# Design review of a minibinder against a Pseudomonas helix-turn-helix regulator

The target was a helix-turn-helix transcriptional regulator from Pseudomonas, or possibly one domain of it.

Target sequence: MELKKAFGKVFRWLRTQNGLSQEDFSDISGRTYISTLERGIHSPTIDRLEALAPMLRVHPITLLVCTYAAKDGVSPDVLLQRVREDIEGMQPPFTSPSELHPTQSQKSDEV

Starting design, a 92-residue minibinder: GADALIDRLLEEVAEVEDPAARERQRGILEAVRERLRESGGTTPRDLLRTFSDYHDEVLDEREGTNPLTEEELEADHQLDLMIFRAVKAAEQ

In silico complex, binder last:
């Protein structure tokens, strides 16, 4: 299955599971944009994923995992394990979110 | 009404920098106006619904061997946002 078609199917399924119409996205992206996504004509940008995913009650990453699972014919767990392994092989800061924010012990010492 | 909103939208479209996008958006607005006149639609909501229906027909016609290009899709997306914003402002 083509990637754009897989995304469109996943998006439509999640939208209908949440009881949403395409018009419910008018404030965010416009209705015609949703129609093009679901038809597999257009790919969303990262900014679009960030804006659309909350309406579907999922993280943007969930949309992508389900999309690739549908495209490749594999379970989402296979992809999640791959993502976990890739991240575990990286160096900070990508593997340690605390480096993006001061630790609580550092703040406590400063008081 | 819808006709007045289309006139204002055409003024906004005239300021679009890309000539191809500008001409496409103008053509869509004129097609939507014609459909509104045929259906008897007059309200801002009639404009939005008519545009949405028209655009789905364009997507159906262009599916397969003659798909809309990325530039055409972007122009249509921007027009959709302009129309929605104008309708929302007219309704308060």
């Amino acid at each position: 299955m083509e990637l754009k078609k897989a995304f469109g199917k996943v998006f439509r399924w999640l939208r209908t599971q949440n009881g949403l119409s395409q018009e419910d996205f008018s404030d965010i992206s416009g209705r015609t944009y949703i129609s093009t996504l679901e038809r597999g004509i257009h790919s969303p940008t990262i900014d679009r994923l960030e804006a659309l995913a909350p309406m579907l009650r999922v993280h943007p990453i969930t949309l992508l995992v389900c999309t690739y699972a549908a495209k490749d014919g594999v379970s989402p767990d296979v992809l999640l394990q791959r993502v976990r392994e890739d991240i575990e092989g990286m160096q900070p800061p990508f593997t340690s979110p605390s480096e993006l924010h001061p630790t609580q012990s550092q703040k406590s010492d400063e008081v | 009404g819808a006709d007045a909103l289309i006139d204002r939208l055409l003024e906004e479209v005239a300021e679009v920098e890309d000539p191809a996008a500008r001409e496409r958006q103008r053509g869509i607005l004129e097609a939507v106006r014609e459909r509104l006149r045929e259906s008897g639609g007059t309200t801002p909501r009639d404009l939005l619904r008519t545009f949405s229906d028209y655009h789905d027909e364009v997507l159906d016609e262009r599916e397969g061997t003659n798909p809309l290009t990325e530039e055409e899709l972007e122009a249509d997306h921007q027009l959709d946002l302009m129309i929605f914003r104008a309708v929302k402002a007219a309704e308060q």

The site ran from the target's Ser26 through a short loop at Ser29 and Gly30, along a helix bearing Arg31, Thr32 and Arg39, to Ile41 and His42. The binder met this largely polar surface with its third and fourth helices. All structures and effects on binding were computed rather than measured, with each outcome reflecting how a prediction model judged the interface.

Step 1. His77Tyr replaced a fourth-helix histidine that lay against the target's Ser29 and Tyr33 and hydrogen-bonded to the Ser29 backbone. The edit was predicted to impair binding. The variant could not be placed reliably, but the longer tyrosine may have been unable to reproduce that hydrogen bond.

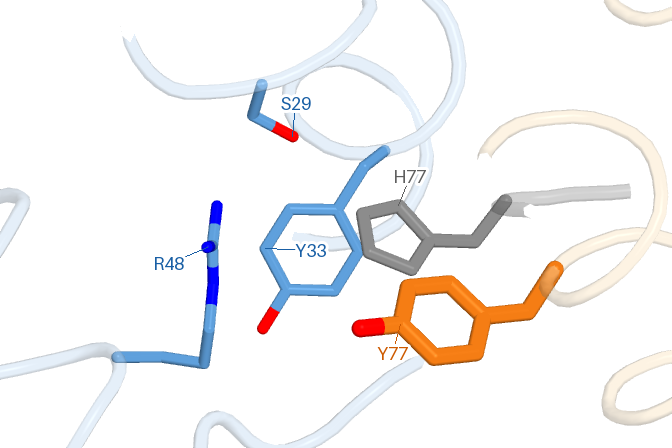
His77Tyr, with the old side chain in gray, the new one in orange and target Ser29, Tyr33 and Arg48 in blue. The close-ups each come from a single predicted structure, whose polar contacts are dashed; the text counts only contacts that most of the models share.

Step 2. Leu59Gln and Leu73Trp changed two leucines, the first touching target Thr36 and Arg39, the second Thr36, Ile41 and His42. The pair underperformed the starting design in silico. No dependable pose emerged, though added polarity and bulk could each have disturbed the packing around Thr36.

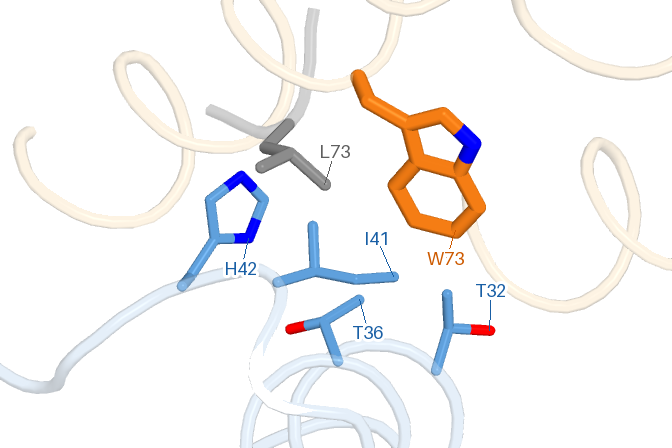
Leu73Trp beside target Thr32, Thr36, Ile41 and His42.

Step 3. Phe51Leu removed a third-helix ring that rested on target Thr32. The variant was expected to be a weaker binder. Its placement was uncertain; leucine, being shorter and branched, perhaps filled the space less well.

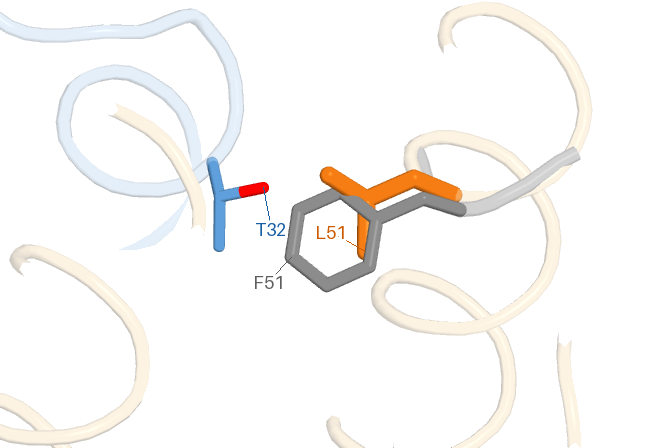
Phe51Leu next to target Thr32.

Step 4. Asp56Gly, Leu59Tyr and Lys88His came together. Asp56 had made a salt bridge with target Arg31 and a hydrogen bond to Ser35, Leu59 had touched Thr36 and Arg39, and Lys88 had paired with Asp27. The combination was predicted to impair binding. Lost charge pairing was a plausible cause, but there was no trustworthy pose and no single edit could be blamed.

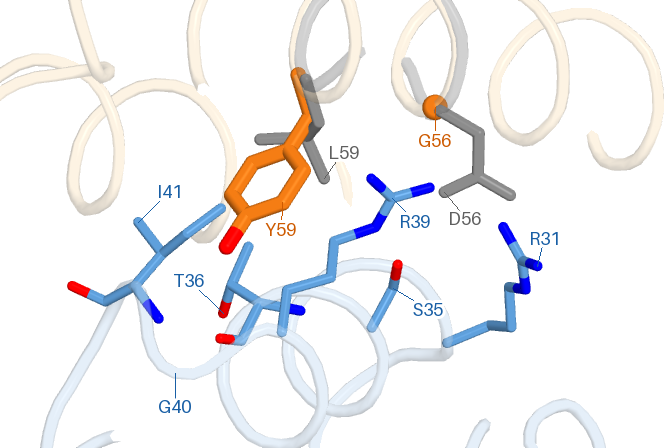
Leu59Tyr and Asp56Gly laid onto the earlier design's pose, near target Arg31, Ser35, Thr36 and Arg39.

Step 5. Asp80Gln altered a fourth-helix aspartate that sat against target Gly30 and Thr32, hydrogen-bonding to the backbone of Arg31 and Thr32 and to the Thr32 side chain. It underperformed in silico, and its contacts could not be established. A short carboxylate suits the exposed backbone amides at the start of a helix, a role that longer, neutral glutamine probably filled poorly.

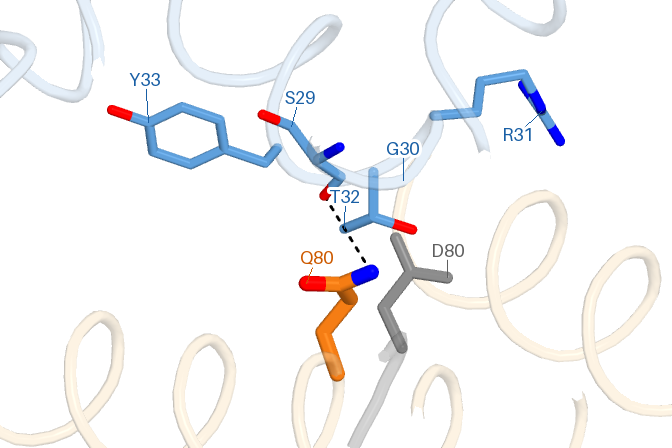
Asp80Gln with the target stretch from Ser29 to Tyr33.

Step 6. Leu59Gln, now alone, changed the third-helix leucine lying on target Thr36 and Arg39. The result was expected to be a much weaker binder and had no reliable pose. A polar amide may have been costly to bury there, although the milder loss alongside Leu73Trp in step 2 went unexplained.

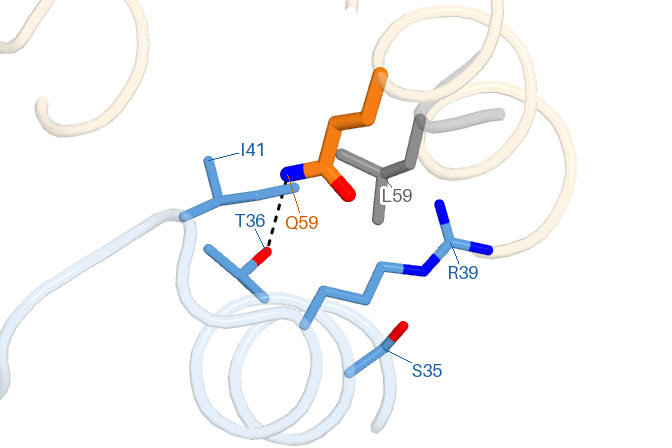
Leu59Gln facing target Ser35, Thr36, Arg39 and Ile41.

Step 7. Asp56Asn neutralized the partner of target Arg31 and Ser35, while Phe84Ser removed a ring covering target Ser26 and Asp27. Together they were predicted to impair binding. The complex was too uncertain to interpret, and either the missing charge or the missing ring could have been responsible.

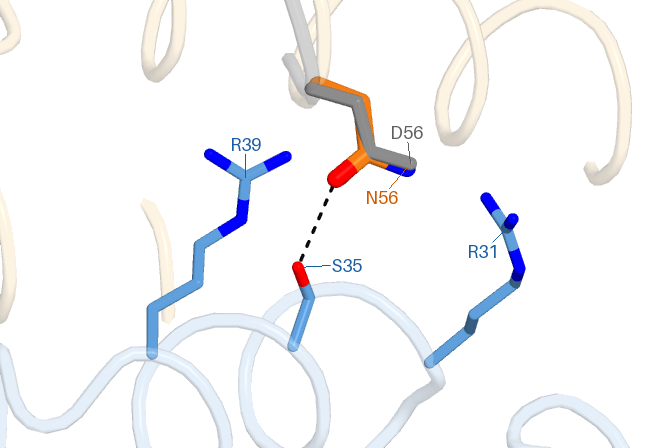
Asp56Asn among target Arg31, Ser35 and Arg39.

Step 8. Asp56Glu lengthened the acid bound to target Arg31 and Ser35, and Leu59Met replaced the leucine on Thr36 and Arg39. The variant underperformed the starting design by a wide margin in silico and could not be confidently positioned. Since charge and hydrophobicity were preserved, side-chain length or shape probably mattered at one or both positions.

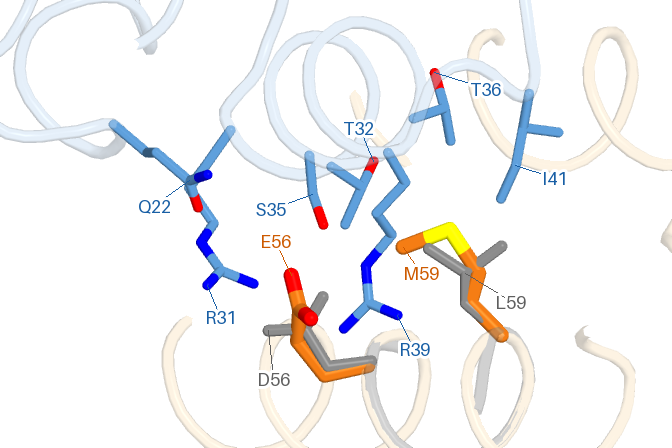
Asp56Glu and Leu59Met overlaid on the earlier design's pose, with target Arg31, Ser35, Thr36 and Arg39.

Step 9. Ser52Tyr enlarged a third-helix residue whose contact had been a backbone hydrogen bond to target Arg31. The edit was predicted to improve binding, and this design became the running best. Tyr52 lay against target Glu23 and Arg31, while binder Leu73 lost touch with Ile41. The ring likely helped by covering the nonpolar stems of two charged side chains.

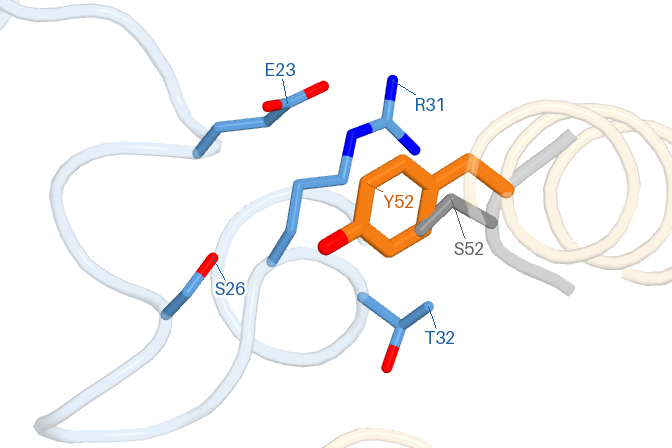
Ser52Tyr with target Glu23, Ser26, Arg31 and Thr32.

Step 10. Phe84Ile exchanged the fourth-helix ring on target Ser26 and Asp27 for a smaller, branched side chain. Predicted binding was essentially unchanged, and the edit was not kept. Ile84 only grazed Ser26, while binder Tyr52 gained contact with Thr32. Either the ring contributed little or the new contact offset its loss.

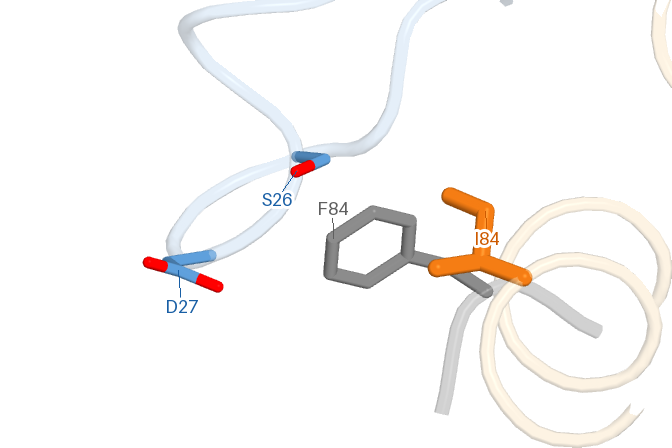
Phe84Ile beside target Ser26 and Asp27.

Step 11. Phe51Leu, Leu81Asn and Phe84Val were combined. Phe51 had rested on target Thr32, Leu81 had brushed Ser26, Ser29 and Gly30, and Phe84 had covered Ser26 and Asp27. The variant underperformed the running best in silico. Leu51 made no lasting contact, Asn81 skimmed Gly30 and Val84 skimmed Ser26. Thinner packing apparently outweighed the contacts gained by binder Tyr52, Leu73 and Lys88 with Thr32, Ile41 and Asp27, respectively.

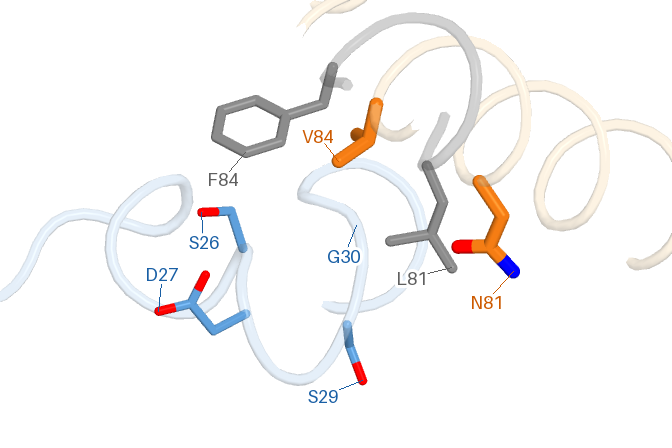
Phe84Val and Leu81Asn near target Ser26, Asp27, Ser29 and Gly30.

Step 12. Phe51Met replaced the ring on target Thr32, and Leu73Ile reshaped the side chain on Thr36 and His42. This design was expected to be a stronger binder, and both edits were carried forward with Tyr52. Met51 only brushed Thr32, and Ile73 kept the leucine's partners. Binder His77 gained a hydrogen bond to the Gly30 backbone, while Asp56 lost its bond to Ser35 and Phe84 left Asp27. The helices may have settled more favorably, but neither edit could be credited alone.

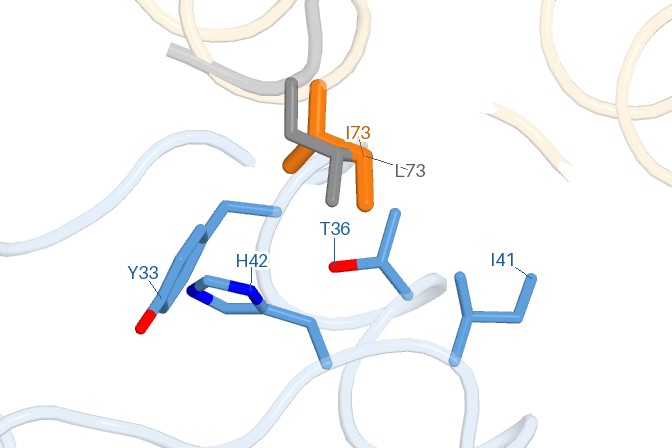
Leu73Ile among target Tyr33, Thr36, Ile41 and His42.

Step 13. Leu59Phe enlarged the residue against target Thr36 and Arg39, and Phe84Ile trimmed the one on Ser26. The pair was predicted to impair binding severely, leaving no credible pose. Because Phe84Ile had been neutral in an earlier background, crowding at position 59 was the likelier cause.

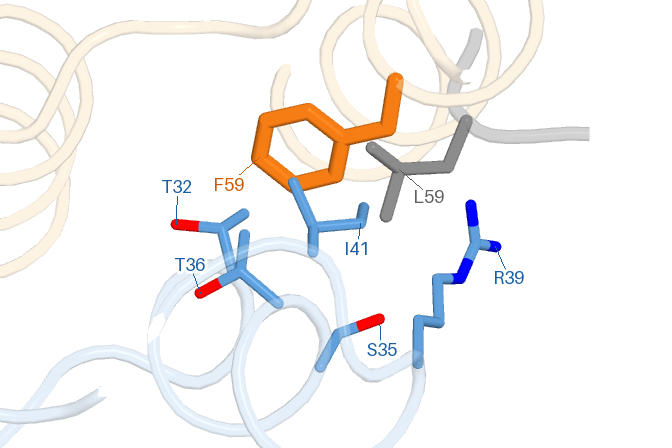
Leu59Phe facing target Thr32, Ser35, Thr36, Arg39 and Ile41.

Step 14. His77Tyr was tried on the running best, where the histidine touched target Ser29 and Tyr33 and hydrogen-bonded to the Gly30 backbone. It again underperformed in silico. Tyr77 kept the packing and reached target Arg48 with a hydrogen bond, but the backbone bond disappeared, as did a salt bridge from binder Arg45 to Glu23. Those losses seemed to matter more than new contacts made by binder Tyr52, Asp56 and Leu81.

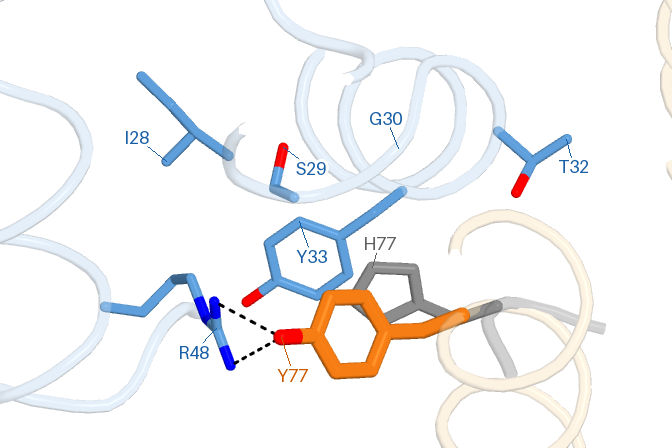
His77Tyr with target Ser29, Gly30, Tyr33 and Arg48.

Step 15. Leu48His, Asp56Glu and Asp80Thr were made together. Leu48 had lightly touched target Glu23, Asp56 had bridged Arg31 and Arg39, and Asp80 had bonded to the Arg31 and Thr32 backbone. The variant was expected to be a far weaker binder. Its pose was unresolved, but altering both acids plausibly disrupted the central polar contacts, in line with steps 5 and 8.

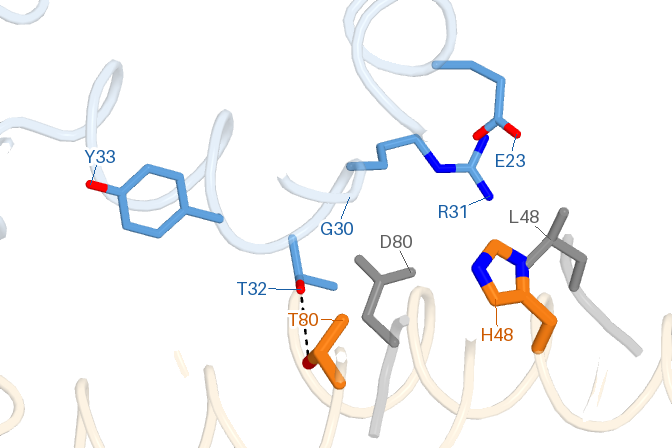
Asp80Thr and Leu48His near target Glu23, Gly30, Arg31 and Thr32.

Step 16. Tyr52Gln, His77Tyr and Phe84Asn changed three rings: Tyr52 on target Glu23 and Arg31, His77 at Ser29, Gly30 and Tyr33, and Phe84 on Ser26. The set underperformed heavily in silico. Gln52 held Arg31 but not Glu23, Tyr77 traded the Gly30 bond for contact with Arg48, and Asn84 made only glancing contacts. Binder Arg45 also lost its salt bridge to Glu23. The losses probably accumulated, despite gains that included a bridge from binder Glu74 to Arg48.

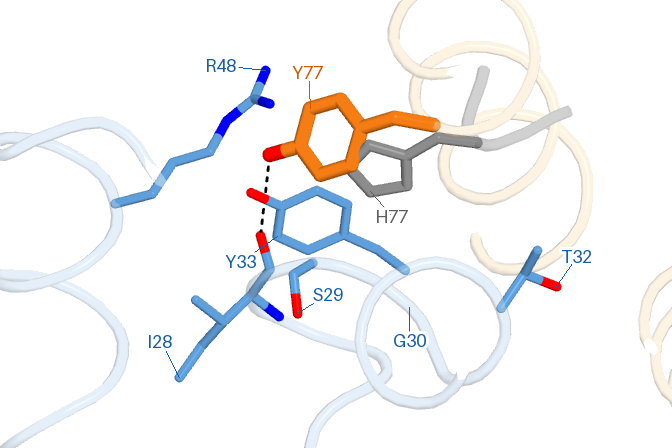
His77Tyr amid target Ile28, Ser29, Gly30, Thr32, Tyr33 and Arg48.

Step 17. Arg49Gln removed a third-helix charge that scarcely reached target Glu23. The edit was predicted to improve binding and joined the running best. Gln49 had no consistent target contact, while binder Phe84 gained one with Glu23. The contacts did not clearly explain the result, though less positive charge near an arginine-rich site may have helped.

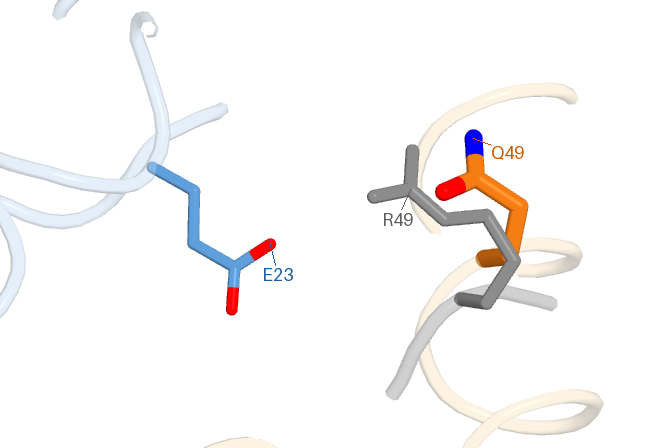
Arg49Gln near target Glu23.

Step 18. Gln25Met, in the second helix, and Glu57Arg, in the third, changed residues without stable target contacts, while Leu59Ala shortened the residue on target Thr36 and Arg39. The variant outperformed the running best in silico, and all three edits were kept. Ala59 touched only Arg39, and Met25 and Arg57 stayed off the interface. Binder His55 gained packing and a hydrogen bond with Ser35, and Leu68, in a binder loop, reached Ile41. Alanine may have allowed a closer approach, although its effect was not isolated.

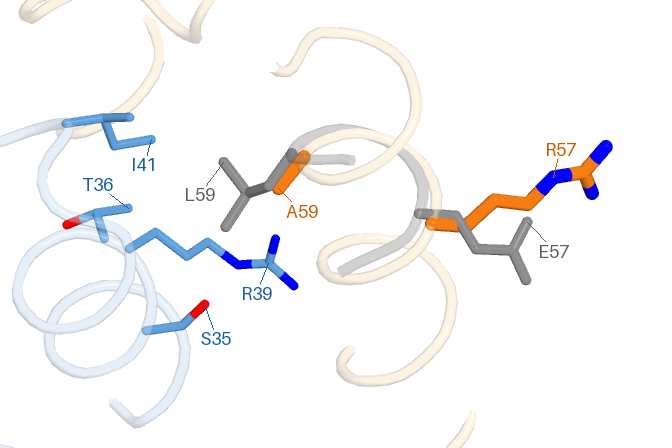
Leu59Ala and Glu57Arg with target Ser35, Thr36, Arg39 and Ile41.

The step 18 design was the best overall, carrying Gln25Met, Arg49Gln, Phe51Met, Ser52Tyr, Glu57Arg, Leu59Ala and Leu73Ile. Its interface was modelled with confidence, and it was expected to be a far stronger binder than the starting design.

Final sequence: GADALIDRLLEEVAEVEDPAARERMRGILEAVRERLRESGGTTPRDLLQTMYDYHDRVADEREGTNPLTEEEIEADHQLDLMIFRAVKAAEQ

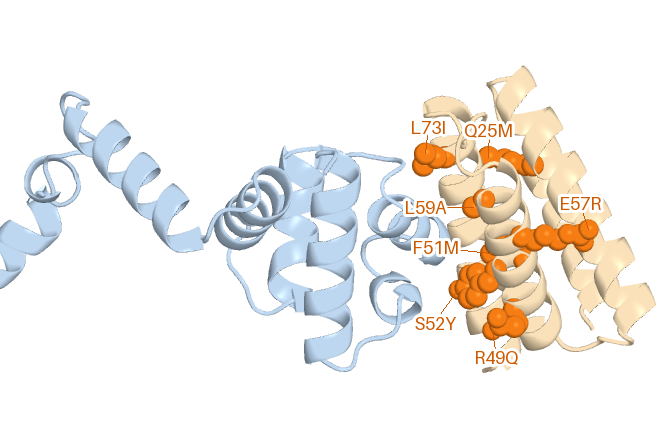
The whole final complex, with the target in pale blue, the binder in pale orange and side chains that differ from the start as orange spheres.

Against this target, the predictions favored a binder with closely fitted polar contacts. Its Asp80 held the backbone of target Arg31 and Thr32, His77 bonded to the neighboring loop, and His55 bonded to Ser35. Short acids met the target's arginines, with Asp56 bridging Arg31 and Arg39 and Asp60 pairing with Arg39, while binder Arg45 paired with Glu23. Positions 45, 55 and 60 were never edited, so their value was inferred from contacts alone.

Around that center, the predictions favored tyrosine at binder position 52, over target Glu23 and Arg31, and neutral glutamine over arginine at 49. Combined edits also supported methionine at 51, alanine at 59 and isoleucine at 73, the last against target Thr36, Ile41 and His42. Position 84 tolerated isoleucine. The clearest edits to avoid were His77Tyr, Asp80Gln, Phe51Leu and Leu59Gln, each predicted to impair binding alone. Every variant that replaced Asp56, or put a longer or bulkier side chain than leucine at 59, also underperformed in silico.